# Side-chain changes in a nanobody against ribosomal protein bS20

The target was the bacterial small ribosomal subunit protein bS20.

Target sequence: MANTKSALKRAKIAERNRLRNKSYKSAVKTLMKKYFAAVDTYAANPTAEQKQEVLKHMSEAYSKIDKAVKRGVLHPNNGARKKSKLAQRLKANSQPAAAVQ

Starting nanobody, numbered sequentially rather than by an antibody scheme: EVQLLESGGGEVQPGGSLRLSCAASGFPLIFGLNSWYRQAPGKQREWVSTIDVFEATKYAESVKGRFTISRDNAKNTLYLQMSSLRAEDTAVYYCATRDLRKGLYSDDDGYDYWGQGTLVTVKP

Structure prediction before any mutation:
């Protein structure tokens, strides 16, 4: 039973799925980190070219989060929270703080 | 498939207020240059207001101080709060969005998606 062809196939599939899930979670973390760095760079030097870098990194992070949710790697609520964090960080850096000038 | 659905139009007296909504599906508005346009009977469609990814806003001179554009990223909805309405504000109002992920843009670039419009009538 434990060492049948069927049991070995299931173990191989489970390990492949574990590595895929780890890869998705790592990629989401890395892409969000790159996005946060791009936002910080834009805040320090707001140029049109840097604005496009922010959009590029945000798009990549959004896409990976959506794929992770679609594949069942992330719960939809977790995906929504991660997207909300991306949006919140962008809004917080859209204008230098000068609450009432 | 991207859809933009406007709502909130209707009849109002001069000096009244309305809030227009534009619910988007198939496209996250946070990636957009999001605008309101309007078209009065017999006139060309005209720009009203714009909000970008950083929530920077711009307004046509004719609506400054009276209209406020905003975006709710969680609801994926664009709003136009209109106050101090005048007869000249009577028009069909459209939301439009341009996908900024496509690269750099200029003022001459068009919009990728348009709604069907919602009618606002300010009575004489």

All structures and outcomes described here were computed, not measured.

## Trial 1: V53->I

V53->I likely left complex formation unaffected. In the binder's CDR2 loop, V53 rested against target L55. Isoleucine, one carbon larger, kept that contact and also reached target M58 and L90. Touching more of this hydrophobic surface brought no clear benefit, so the starting design remained the incumbent, the best design so far.

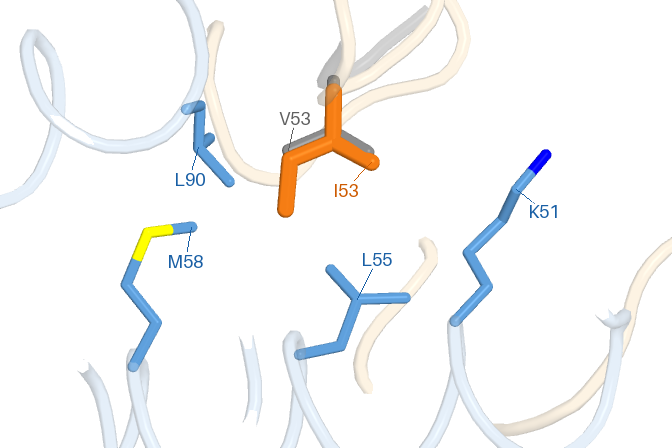
V53->I, with the old side chain in gray, the new one in orange, and target K51, L55, M58 and L90 in blue. Dashes in these pictures mark polar contacts in a single prediction; only those that persist from model to model count as bonds in the text.

## Trial 2: F31->Y

After F31->Y, the binder showed a large loss in predicted affinity relative to the incumbent. F31, in CDR1, lay against M58, S59 and Y62 on a target helix, whereas the tyrosine variant could not be placed reliably. Tyrosine adds only a hydroxyl, which may have lacked the room or the hydrogen-bond partner it needed. F31 stayed.

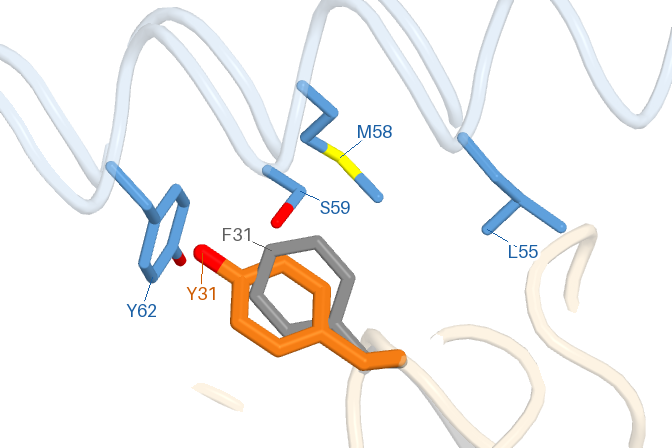
F31->Y, overlaid on the earlier design's pose, with target L55, M58, S59 and Y62.

## Trial 3: L100->P

Following L100->P, the complex was predicted to be less stable. L100, in CDR3, only grazed target Q52 and L55, yet the proline variant had no dependable binding pose. Proline restricts the backbone and removes its amide hydrogen, so a disturbed loop seemed a likelier cause than the loss of such light contacts. The change was dropped.

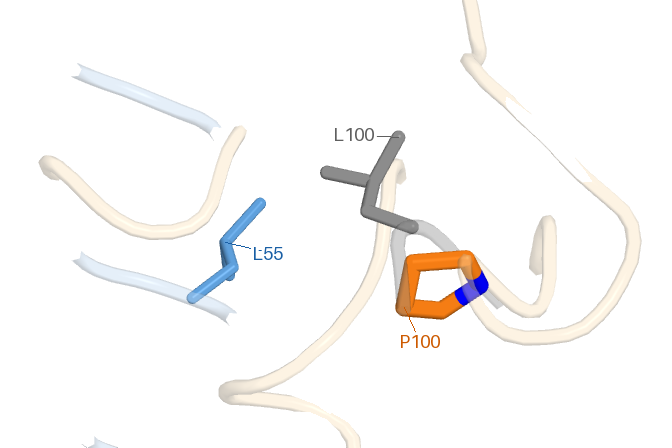
L100->P, overlaid on the earlier design's pose, with target L55.

## Trial 4: F31->M

In terms of predicted binding, F31->M was a step backward from the incumbent. With the binder's ring gone from target M58, S59 and Y62, the model settled on no convincing arrangement. Methionine is also nonpolar, but flexible rather than flat, which suggested that shape mattered as well as hydrophobicity. Phenylalanine was retained.

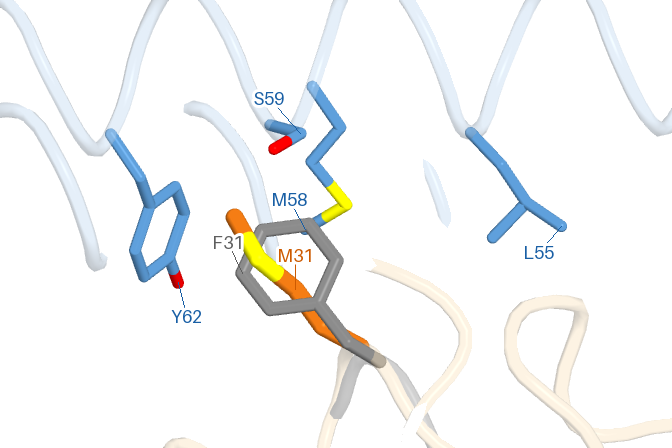
F31->M beside target L55, M58, S59 and Y62.

## Trial 5: D52->E

All told, the D52->E variant was predicted to bind the target more strongly. Both acids at this CDR2 position formed a salt bridge with target K51, and the contacts that changed were in CDR3. Binder L104 gained contact with target K51 and L55, and binder Y105 with target A48, while binder G103 lost its backbone hydrogen bond to target Q52.

Glutamate's extra methylene may have preserved the charge pair while letting the binder settle a little differently. E52 was carried forward in the new incumbent.

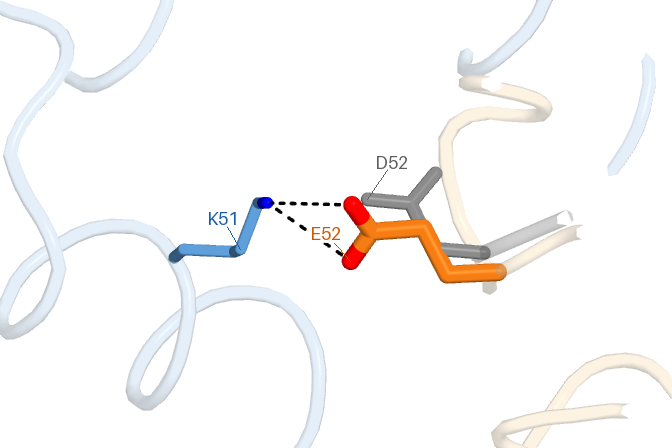
D52->E beside target K51.

## Trial 6: L104->P

L104->P likely favored complex formation. In CDR3, L104 had touched target K51, Q52 and L55 and made a backbone hydrogen bond to Q52. Proline kept only the packing against Q52. Binder F54 also lost its backbone hydrogen bond to target S94, and binder Y105 left target A48.

These losses did not explain the gain. One possibility was that proline held the loop near its bound shape, reducing the entropic cost of binding. P104 joined E52 in the incumbent.

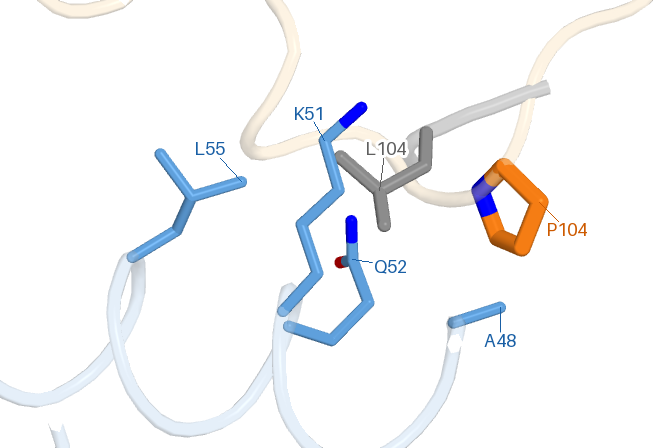
L104->P with target A48, K51, Q52 and L55.

## Trial 7: V53->F

After V53->F, the binder was expected to lose affinity relative to the incumbent. Binder V53 by now leaned on target L90, and phenylalanine extended this to target V54, L55 and M58. The ring's chemistry matched these nonpolar residues, but its bulk may have kept neighboring binder residues from seating well. Valine stayed.

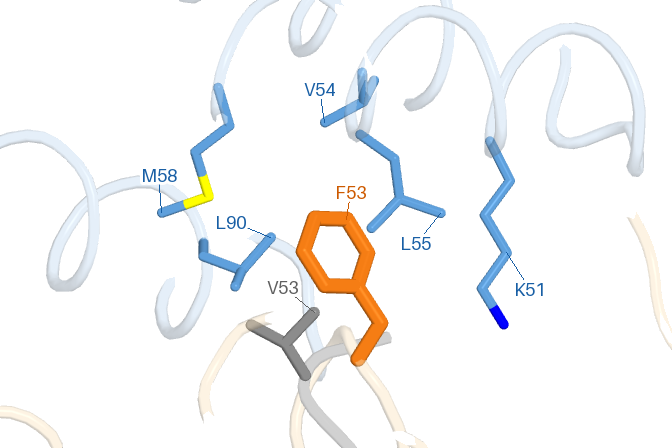
V53->F with target K51, V54, L55, M58 and L90.

## Trial 8: L100->Y

Following L100->Y, the modelled complex was far less stable. Binder L100 made a backbone hydrogen bond to target Q52; tyrosine kept it and added contact with target L55. Nothing in those contacts accounted for so large a loss. Taken with the proline result, it suggested that leucine helped to shape CDR3. The incumbent was unchanged.

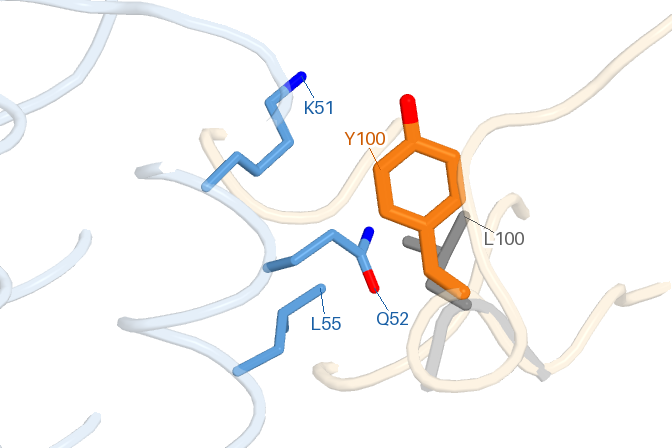
L100->Y with target K51, Q52 and L55.

## Trial 9: G103->Q

For computed binding, G103->Q was a setback relative to the incumbent. Glycine and glutamine alike only brushed target Q52, but the neighboring binder residue, P104, lost its contact with Q52. Glycine allows backbone angles that other residues find costly, so glutamine may have reshaped this stretch of CDR3. G103 was kept.

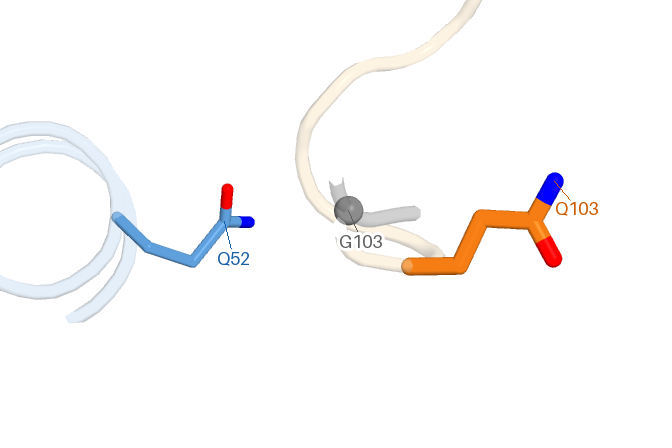
G103->Q near target Q52.

## Trial 10: V53->T

Overall, the V53->T variant was predicted to bind about as well as the incumbent. The binder side chain traded contact with target L90 for contact with target L55. Threonine has nearly the shape of valine, with a hydroxyl in place of one methyl, so the position appeared to accept some polarity at that size. With no clear gain, V53 remained.

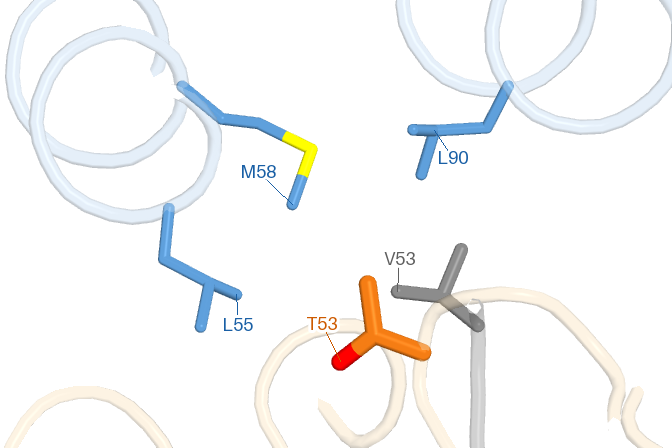
V53->T with target L55, M58 and L90.

## Trial 11: P104->M

P104->M likely disfavored complex formation. Both residues sat against target Q52, so the contacts offered no explanation. Methionine and leucine had now both fared worse than proline at this CDR3 position, consistent with backbone restraint being worth more than a long hydrophobic side chain. The incumbent kept P104.

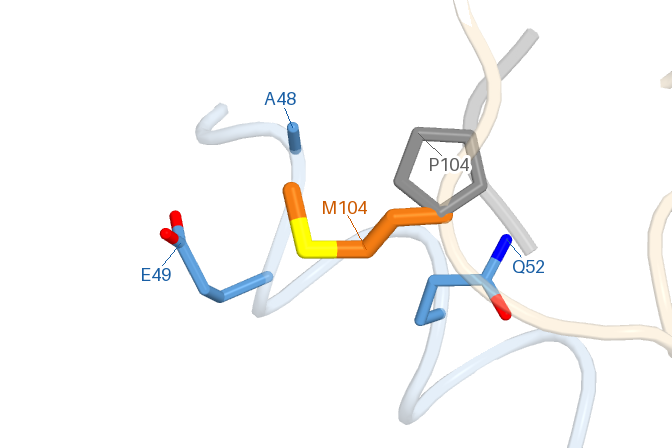
P104->M with target A48, E49 and Q52.

## Trial 12: F31->Y

After F31->Y, this time alongside E52 and P104, the binder's predicted affinity fell far below the incumbent's. F31 still met target M58, S59 and Y62, and tyrosine again gave no trustworthy pose. The changes in the other loops had evidently not made the hydroxyl acceptable, and the variant was discarded.

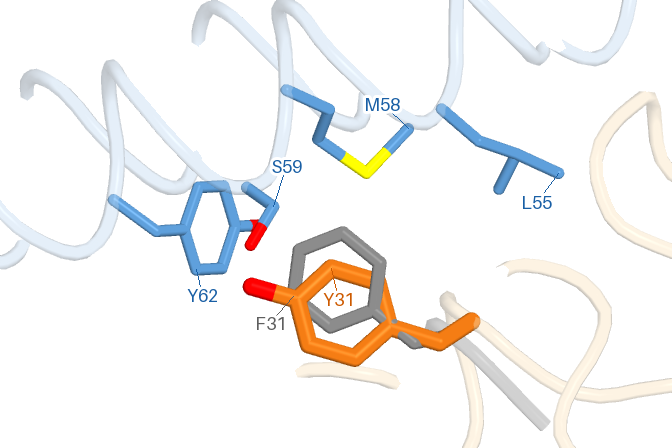
F31->Y with target L55, M58, S59 and Y62.

## Trial 13: F31->W

Following F31->W, the complex was computed to be much less stable. Where phenylalanine had fitted against target M58, S59 and Y62, tryptophan could not be positioned with confidence. Aromatic character alone was apparently insufficient, and the double ring may have been too large for the site. F31 stayed.

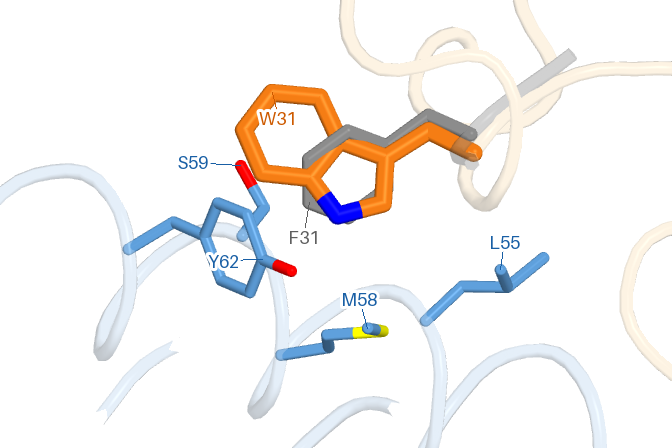
F31->W with target L55, M58, S59 and Y62.

## Trial 14: F31->M

In terms of predicted binding, F31->M was a step backward from this incumbent too. This time methionine had a defined position, reaching target L55 as well as phenylalanine's partners M58, S59 and Y62. The loss was smaller than with tyrosine or tryptophan. A flexible chain could perhaps adapt to the space without filling it as well as the phenyl ring. The change was not kept.

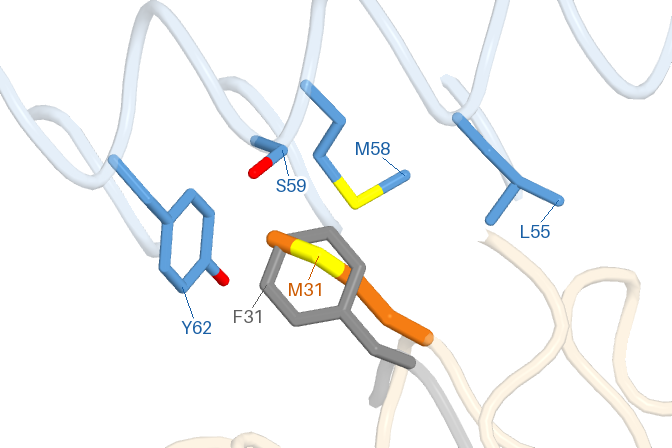
F31->M with target L55, M58, S59 and Y62.

## Trial 15: I30->L

All told, the I30->L variant was predicted to bind far more weakly. I30, in CDR1, contacted target M58, Y62 and A87. Leucine kept these and added target L90, so the contacts did not reveal the cause. The two residues are isomers, with isoleucine branching closer to the backbone, and that geometry may have mattered for close fit or for loop shape. I30 was retained.

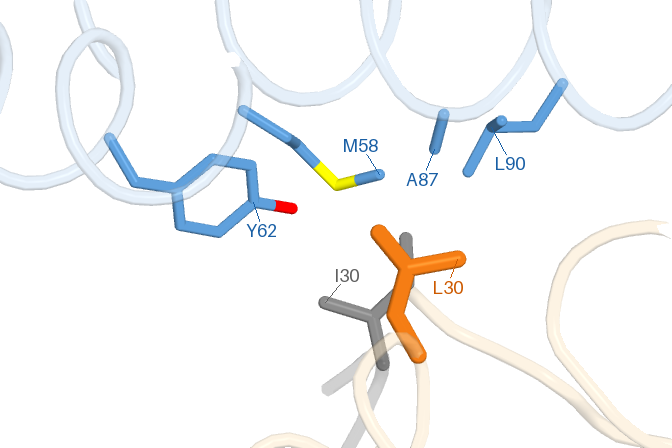
I30->L with target M58, Y62, A87 and L90.

## Trial 16: V53->Q

V53->Q likely disfavored complex formation, and by a wide margin. Binder Q53 touched target L55 instead of target L90. Threonine had made the same swap harmlessly, so the more plausible cause was glutamine's longer side chain carrying a polar amide into nonpolar surroundings. Valine again stayed.

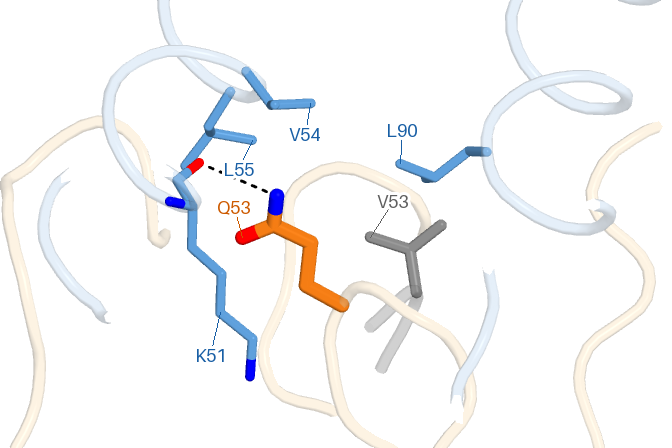
V53->Q with target K51, V54, L55 and L90.

## Trial 17: A56->P

After A56->P, the binder showed a gain in predicted affinity over the incumbent. Neither alanine nor proline made a persistent contact with the target, so any effect was presumably indirect. Proline may have steadied CDR2, which presented binder V53, F54 and E55 to the target. The change was carried forward.

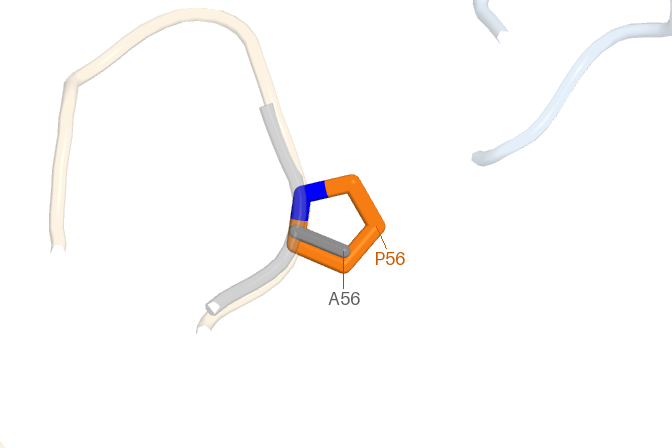
A56->P, with no target residue close enough to be drawn.

## The final design

The best design combined D52->E + L104->P + A56->P. It was predicted to bind far better than the starting nanobody, and its interface was modelled with confidence.

Final sequence: EVQLLESGGGEVQPGGSLRLSCAASGFPLIFGLNSWYRQAPGKQREWVSTIEVFEPTKYAESVKGRFTISRDNAKNTLYLQMSSLRAEDTAVYYCATRDLRKGPYSDDDGYDYWGQGTLVTVKP

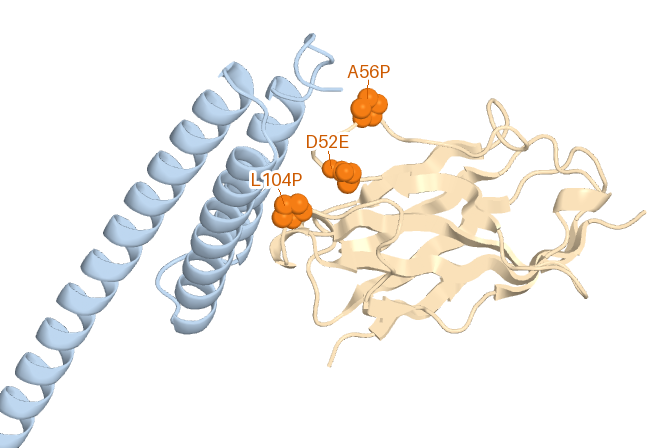
The whole final complex, with the target in pale blue, the binder in pale orange, and the side chains that differ from the start as orange spheres.

## What this target wants from a binder

The predictions favored closely fitted nonpolar side chains against the target's helices. In CDR1, P28 met target Y62, I30 met target M58, Y62 and A87, and F31 met target M58, S59 and Y62. In CDR2, V53 touched target L90, while F54, which was never varied, spanned target Y42, K51, V54, L55 and L90.

Polar contacts completed the interface. Binder L100 made a backbone hydrogen bond to target Q52, and binder R101 a hydrogen bond to target S59. Target K51 paired with an acid in CDR2. Glutamate was preferred to aspartate at binder position 52, although in the final model the salt bridge came from binder E55.

Along the binder, the predictions favored isoleucine at 30, phenylalanine at 31, and a compact, beta-branched residue (valine, isoleucine or threonine) at 53. They also favored leucine at 100, glycine at 103 and proline at 56 and 104, probably for loop shape. They argued against leucine at 30, larger rings or methionine at 31, phenylalanine or glutamine at 53, and proline or tyrosine at 100. A side chain that simply reached more target residues was no guarantee of better predicted binding.